A phenylalanine sits in a loop just beyond a helix rich in polar and charged side chains. That loop and helix form our site on a NifU family protein from Cohaesibacter, and our binder is a nanobody. Every structure here is modelled, and every effect on binding comes from a computed score rather than an experiment.

The target: MTKHSEVVKDPDPQGRVATIEAVIETFRPMLQADRGDMELVEVDGKKVFVSMKGACVGCQLASVTLSRVQDKIVEALGDFVQVLPASQLKRKPPVMLSVDALAKE

The starting nanobody: EVQLVESGGGLVQAGGFLRLSCELRGSKVGLFNMAWFRQAPGKEREFVAGMTRDGDTTEFVKGRFTISRDNAKSTVYLQMSSLKPEDTAIYFCARLLSNLDITDPENAAYWGRGTQVTVSS

Predicted complex (target, then binder):
């Protein structure tokens, strides 16, 4: 095994995604009991995007839930991440600049 | 295990100074929002000062109390000056939930045991 390949091609070199998934899994039984759910969608640097399902999507309970999940992930990683709804995922437009794209950054 | 350990309280004369310390054990203070609250006998716990992870501060006792932190020591401080008898209370350190109002005690994830501050006239 060569040392050169792991840095470039390892999708999760320090087990960060696995740790984040494990934390989210600890919340899922509670969420499923209330007819909701949460899934990891993407980790992009310090941003962790999750999807939320169920009756409280977009309510105060959803905000508190995301904050609790973030804090447990940050504890488990020992490093800061921000947990965000997947609805905030945006790709850069292929053409430079629209007013809408700037407003959302 | 996450623990908050306050120190620095005591008896002080009006006009005096105190510096309260709150050490966050089991976690790094710079990763979380932190705040000081106080509770006088017979009153509700009220916000005193807070600091976001990014270092932005909010202080309700303007001009007299200042919040600061030392990330290397995982410690948050409350510098108290020009103390008045009405500042007499138990002062609590809290680690707050991210992305929620830091002035609301309902958003605290962990509380310290508190340190008594008594200001004599």
């Amino acid at each position: 095994m060569t040392k050169h390949s792991e840095v470039v091609k390892d999708p999760d070199p320090q087990g960060r995604v696995a740790t984040i998934e494990a934390v989210i899994e600890t919340f899922r039984p509670m969420l499923q009991a209330d007819r909701g759910d949460m899934e990891l969608v993407e980790v992009d640097g310090k941003k962790v995007f999750v999807s939320m399902k169920g009756a409280c999507v977009g309510c105060q309970l959803a905000s508190v839930t995301l904050s609790r999940v973030q804090d447990k992930i940050v504890e488990a990683l020992g490093d800061f991440v921000q947990v965000l709804p997947a609805s905030q995922l945006k790709r850069k437009p292929p053409v430079m600049l629209s007013v809408d794209a700037l407003a959302k950054e | 295990e996450v623990q908050l350990v306050e120190s620095g309280g005591g008896l002080v004369q009006a006009g005096g100074f105190l510096r309260l310390s709150c050490e966050l054990r089991g976690s790094k203070v710079g990763l979380f929002n932190m705040a000081w609250f106080r509770q006088a006998p017979g009153k509700e716990r009220e916000f005193v000062a807070g600091m976001t992870r990014d270092g932005d501060t909010t202080e309700f006792v303007k001009g007299r109390f200042t919040i600061s932190r030392d990330n290397a020591k995982s410690t948050v401080y409350l510098q108290m000056s020009s103390l008045k008898p009405e500042d007499t209370a138990i002062y609590f350190c809290a680690r707050l939930l991210s992305n929620l109002d830091i002035t609301d005690p309902e958003n605290a994830a962990y509380w310290g045991r508190g340190t008594q501050v008594t200001v004599s006239s």

Numbering runs sequentially along each chain, with no antibody scheme. At each step we make substitutions in the incumbent, the best design so far. Substituted residues always belong to the binder, and the partners they touch to the target.

## Step 1: Asn99 and Ala109

We begin in CDR3, with Asn99 to Thr and Ala109 to Glu. Asn99 hydrogen-bonds to Gln70, while Ala109 has no lasting partner.

The pair scores above the start and becomes the incumbent. Thr99 bonds to Ser67, and the binder's Ser98 gives up Gln70 while gaining a backbone hydrogen bond to Asp71. Glu109 lands near the like-charged Asp71, hardly an obvious benefit, so we cannot say which substitution helps.

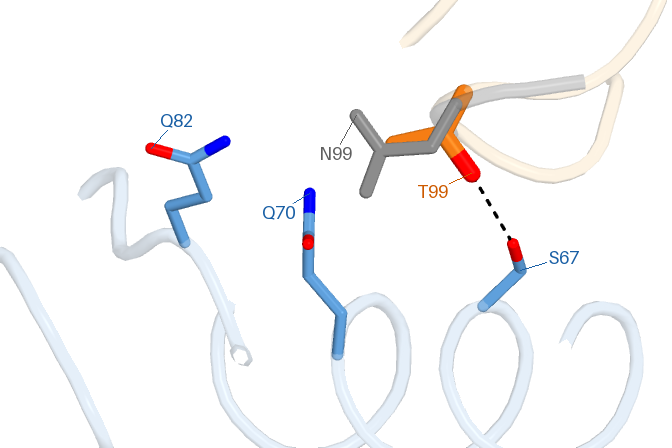
Asn99 to Thr near Ser67, Gln70 and Gln82, with the old side chain gray, the new one orange and target residues blue. The close-ups each come from a single predicted structure, whose polar contacts are dashed; the description keeps to bonds found in a majority of the models.

## Step 2: Leu31 and Thr99

Now take Leu31 to Asn and Thr99 to Arg. Leu31, in CDR1, rests against Val74, Gly78, Asp79 and Phe80; Thr99 bonds to Ser67.

This scores far below the incumbent, with no reliable placement on the target. A polar amide may suit the greasy patch poorly, or arginine may be too bulky.

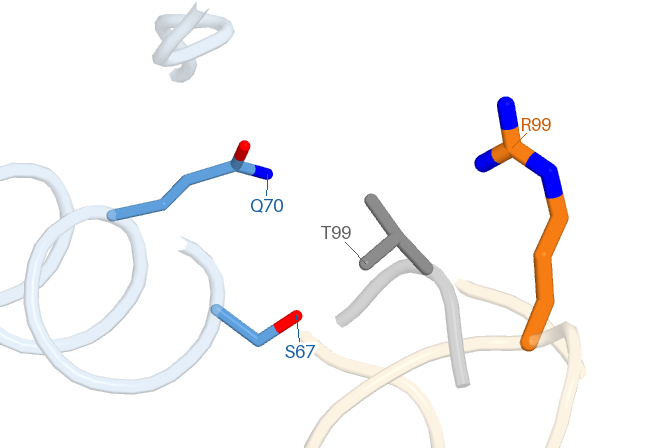
Thr99 to Arg, laid onto the earlier pose beside Ser67 and Gln70.

## Step 3: Arg53 and Ser98

Arg53 to Pro comes with Ser98 to Gly. Arg53, in CDR2, lies against Phe80. Ser98 bonds to Asp71 through side chain and backbone, and to Ser67 through backbone.

The score falls far below the incumbent's. Pro53 still meets Phe80, but Gly98 only grazes the helix. The binder's Leu100 gains Ser63, while its Tyr110 loses a hydrogen bond to Lys72. The lost polar contacts plausibly account for the drop, though proline may contribute.

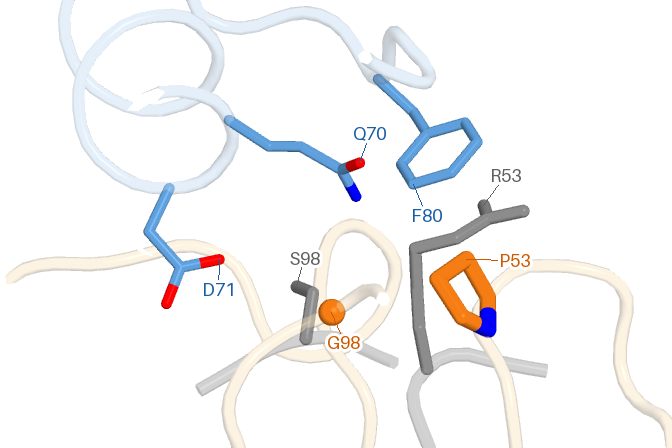
Ser98 to Gly and Arg53 to Pro, with Gln70, Asp71 and Phe80.

## Step 4: Arg95 and Leu97

In CDR3, we try Arg95 to Lys and Leu97 to Ala. Arg95 forms a salt bridge with Glu75, and Leu97 leans on Ser67 and Arg68.

The variant scores far below the incumbent, and its position is uncertain. Lysine keeps the charge, so the cost may lie in losing arginine's reach or leucine's bulk.

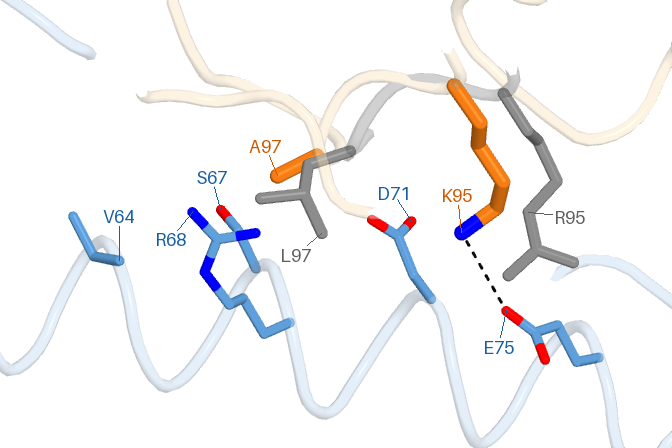
Leu97 to Ala and Arg95 to Lys, with Ser67, Arg68 and Glu75.

## Step 5: Gly26 and Leu31

Gly26 to Ile and Leu31 to Gly both sit in CDR1. Gly26 has no regular partner; Leu31 covers the patch around Phe80.

Together they score far below the incumbent, without a convincing complex. Glycine presumably leaves that patch bare, and isoleucine may strain the loop.

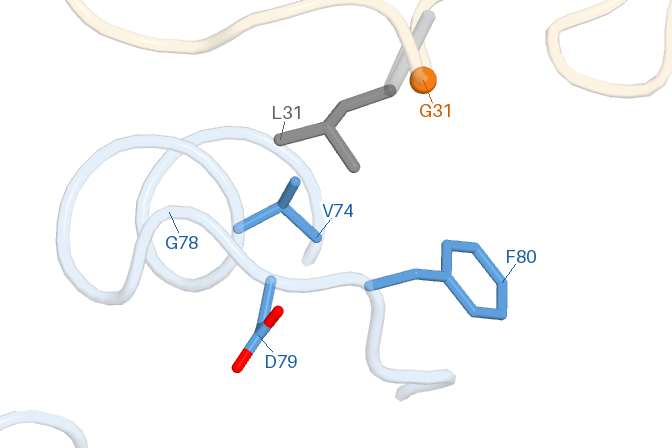
Leu31 to Gly, superimposed on the earlier pose near Val74, Gly78, Asp79 and Phe80.

## Step 6: Phe32 and Leu96

Consider Phe32 to His with Leu96 to Arg. The CDR1 ring lies across Asp71, Val74 and Glu75, whereas Leu96 in CDR3 just brushes Asp71.

We get a score far below the incumbent's and no dependable pose. Histidine may cover Val74 less well, and a nearby aspartate evidently doesn't guarantee that arginine pays off.

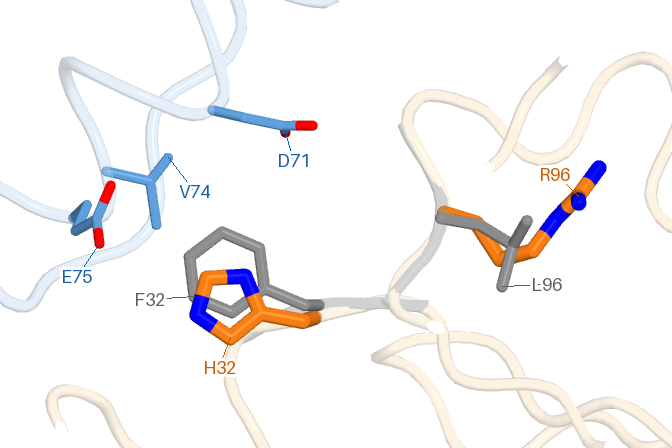
Phe32 to His and Leu96 to Arg, placed on the earlier pose with Asp71, Val74 and Glu75.

## Step 7: Gly26 and Leu31

Here the substitutions are Gly26 to Arg, at a position without steady contacts, and Leu31 to Ile, against Val74 and the Phe80 loop.

The design scores far below the incumbent and cannot be docked with confidence. Isoleucine is as greasy as leucine but branches earlier, so shape may matter. Alternatively, the binder's loop may need Gly26.

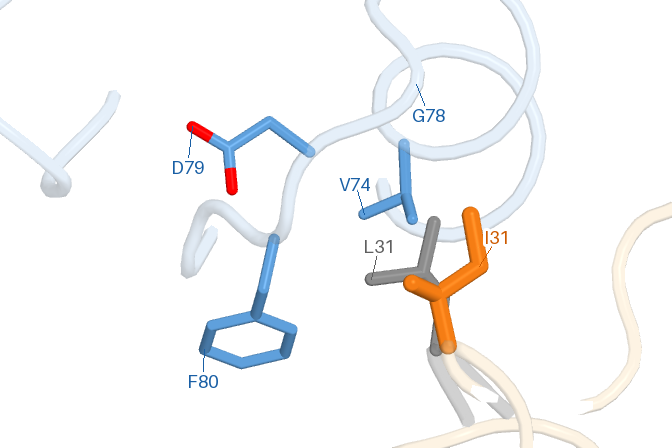
Leu31 to Ile beside Val74, Gly78, Asp79 and Phe80.

## Step 8: Leu31 and Leu97

We pair Leu31 to Asn with Leu97 to Asn. The first leucine meets the Phe80 patch, the second Ser67 and Arg68.

Their replacement scores far below the incumbent, leaving the binding geometry unresolved. Asparagine is similar in size, which suggests that nonpolar surface matters in at least one spot.

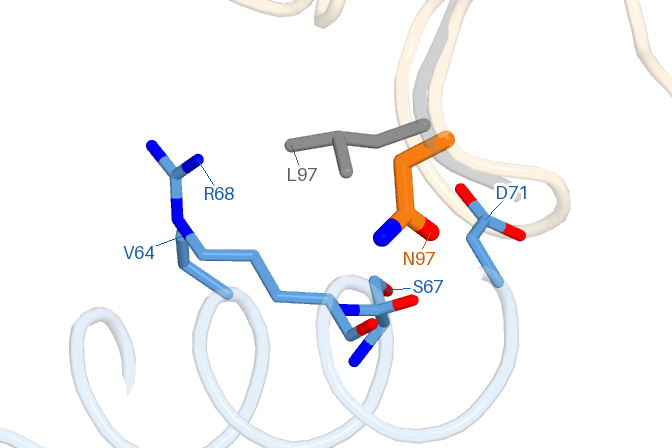
Leu97 to Asn, overlaid on the earlier pose with Val64, Ser67, Arg68 and Asp71.

## Step 9: Arg53 and Leu100

Next come Arg53 to Pro, opposite Phe80, and Leu100 to Tyr, where CDR3 nestles against Val64 and Ser67.

The result scores far below the incumbent, and no trustworthy pose emerges. Tyrosine may crowd the helix, but proline, also present in step 3, could be responsible.

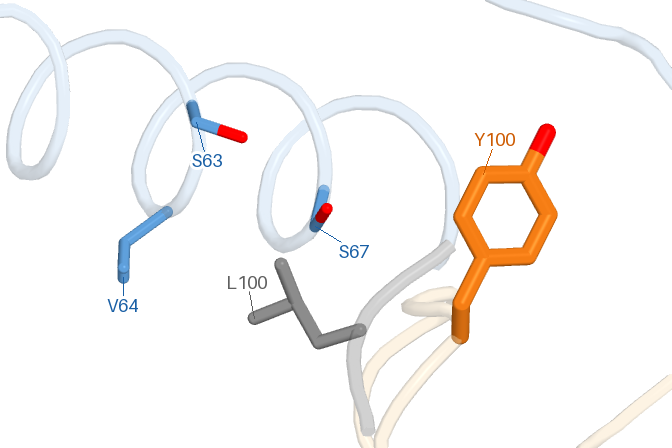
Leu100 to Tyr on the earlier pose, near Ser63, Val64 and Ser67.

## Step 10: Leu100 and Tyr110

Leu100 to Pro changes the contact with Val64 and Ser67, and Tyr110 to Leu changes the CDR3 residue bonded to Lys72.

This combination scores far below the incumbent, its orientation in doubt. Leucine has no hydroxyl to offer Lys72, and proline may bend CDR3 unfavorably.

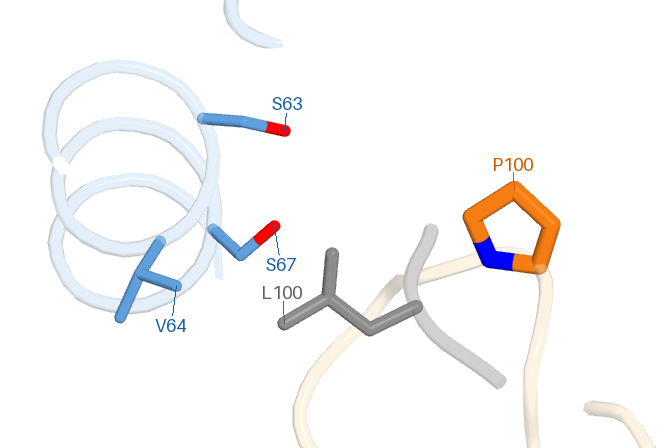
Leu100 to Pro, set onto the earlier pose beside Ser63, Val64 and Ser67.

## Step 11: Leu96 and Glu109

Try Leu96 to Ile with Glu109 to Leu. Leu96 hardly reaches Asp71, and Glu109 sits close to that same negative charge.

The pair scores far below the incumbent, with no settled pose. Removing an apparent repulsion might have helped, so the contacts don't explain this result.

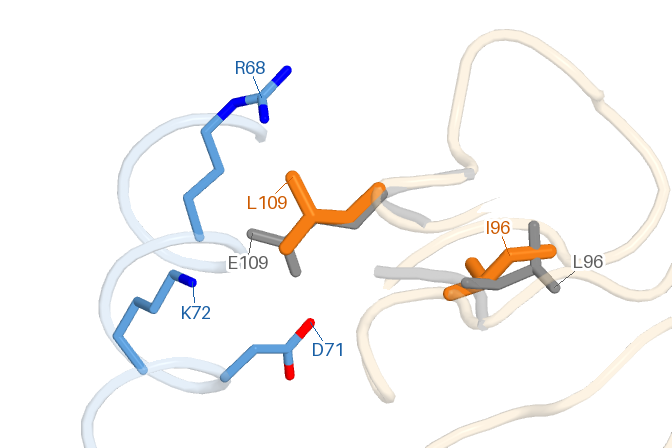
Glu109 to Leu and Leu96 to Ile, laid onto the earlier pose with Arg68, Asp71 and Lys72.

## Step 12: Arg53 and Arg95

We turn to Arg53 to His and Arg95 to Leu. These arginines meet Phe80 and Glu75, respectively.

Without them the design scores far below the incumbent and lacks a credible placement. Leucine cannot form the salt bridge, a likely cost, and histidine may fit Phe80 less well.

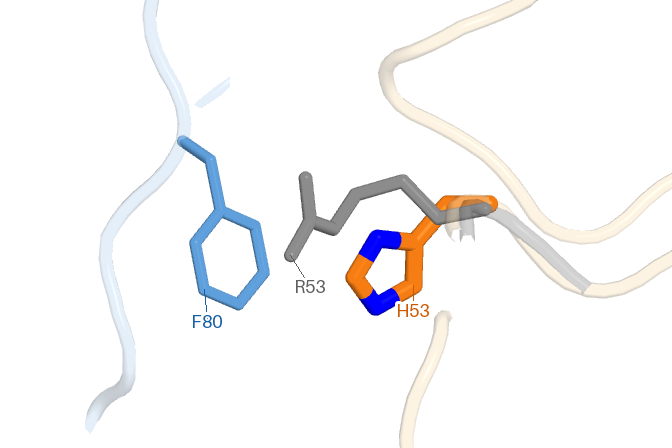
Arg53 to His, superimposed on the earlier pose beside Phe80.

## Step 13: Leu97 and Ser98

Leu97 to Asp and Ser98 to Ala are neighbors. Leu97 presses on Ser67 and Arg68, while Ser98 bonds to Ser67 and Asp71.

The variant comes in far below the incumbent, with no clear docking position. Aspartate could in principle pair with Arg68, but it probably sacrifices packing, and alanine lacks the hydroxyl for Asp71.

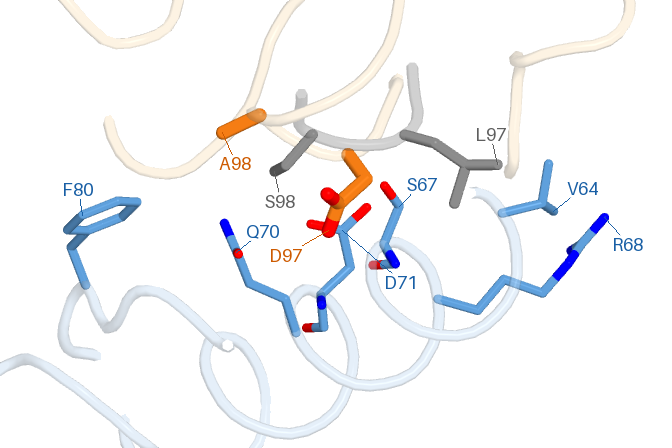
Leu97 to Asp and Ser98 to Ala, overlaid on the earlier pose with Ser67, Arg68 and Asp71.

## Step 14: Leu31 and Phe32

Leu31 to Ala and Phe32 to Ile alter adjacent residues that share Val74 and together span from Asp71 to Phe80.

They score far below the incumbent, and the model finds no secure fit. Both replacements are nonpolar but smaller, so greasiness alone seems insufficient.

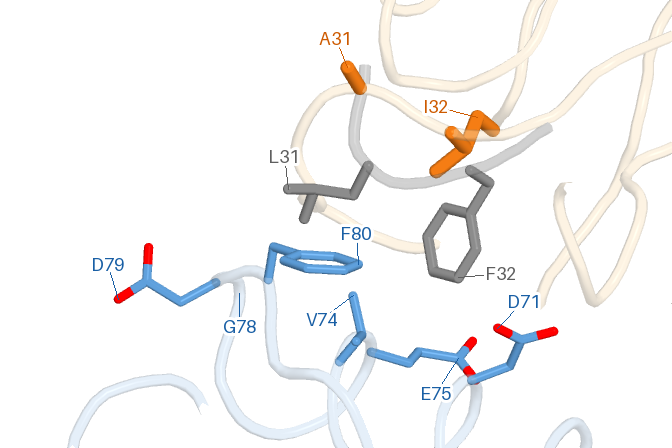
Leu31 to Ala and Phe32 to Ile, placed on the earlier pose with Asp71, Val74, Glu75 and Phe80.

## Step 15: Leu96 and Thr99

Now we make Leu96 to Met and Thr99 to Asn. Leu96 skims Asp71, and Thr99 bonds to Ser67.

This scores far above the incumbent and takes its place. Asn99 recovers the hydrogen bond to Gln70, perhaps through its longer reach. Met96 still only skims Asp71, though its flexibility might help CDR3 settle. Neither can take sole credit.

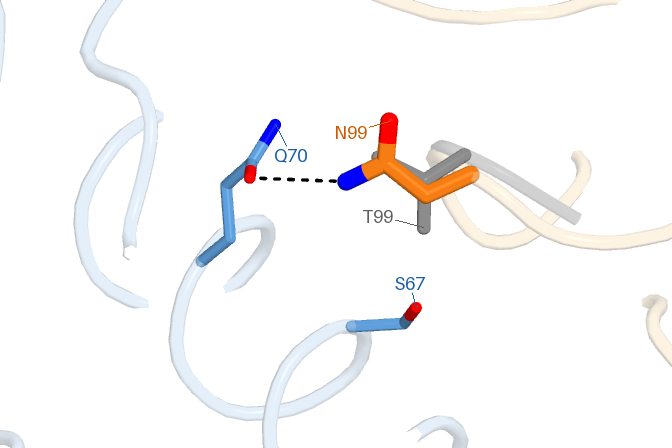
Thr99 to Asn beside Ser67 and Gln70.

## Step 16: Arg53 and Asn99

Take Arg53 to Ser, opposite Phe80, and Asn99 to Ser, at the hydrogen bond to Gln70.

The design scores far below the new incumbent. Ser53 scarcely reaches Phe80, and Ser99 merely brushes Ser67 and Gln70. Serine appears too short for these contacts.

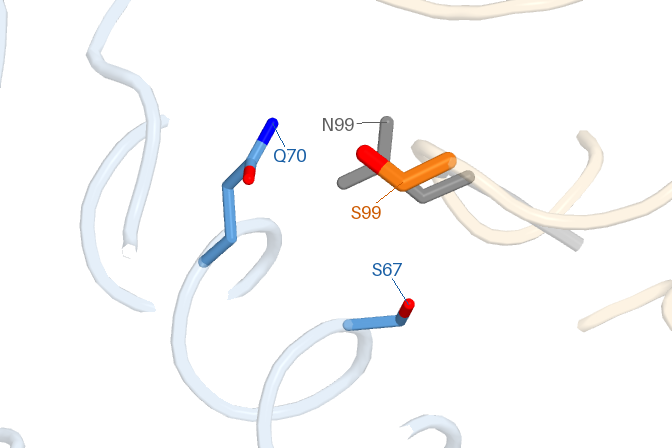
Asn99 to Ser beside Ser67 and Gln70.

## The resulting design

The best design comes from step 15: EVQLVESGGGLVQAGGFLRLSCELRGSKVGLFNMAWFRQAPGKEREFVAGMTRDGDTTEFVKGRFTISRDNAKSTVYLQMSSLKPEDTAIYFCARMLSNLDITDPENAEYWGRGTQVTVSS

It differs from the start by Leu96 to Met and Ala109 to Glu, and scores far above it, with moderate confidence in the predicted interface. In this model, Glu109 forms a salt bridge with the target's Arg68.

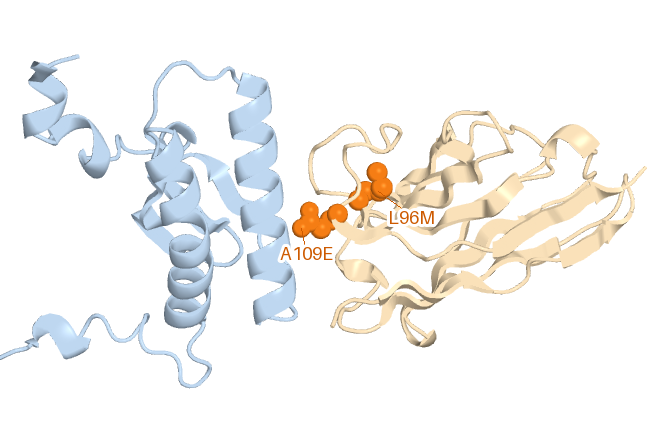
The whole final complex, target pale blue and binder pale orange, with side chains that differ from the start as orange spheres.

## What this target wants

The predictions favor well-fitted nonpolar side chains on the binder: Leu31 and Phe32 around the target's Val74 and adjoining loop, and Leu97 and Leu100 along its helix. They also favor the long Arg53 against Phe80.

The preferred polar pairs, binder first, are Arg95 with Glu75, Ser98 with Ser67 and Asp71, Asn99 with Gln70, Glu109 with Arg68, and Tyr110 with Lys72. The binder's Lys28 bonds to the backbone of the target's Gly78 but is never varied, and Met96 accompanies the best score with little direct contact.

The models argue against shrinking the packing residues, making them polar, introducing proline at binder positions 53 or 100, or stripping away polar partners. Because substitutions always come in pairs, each single-position preference remains an inference.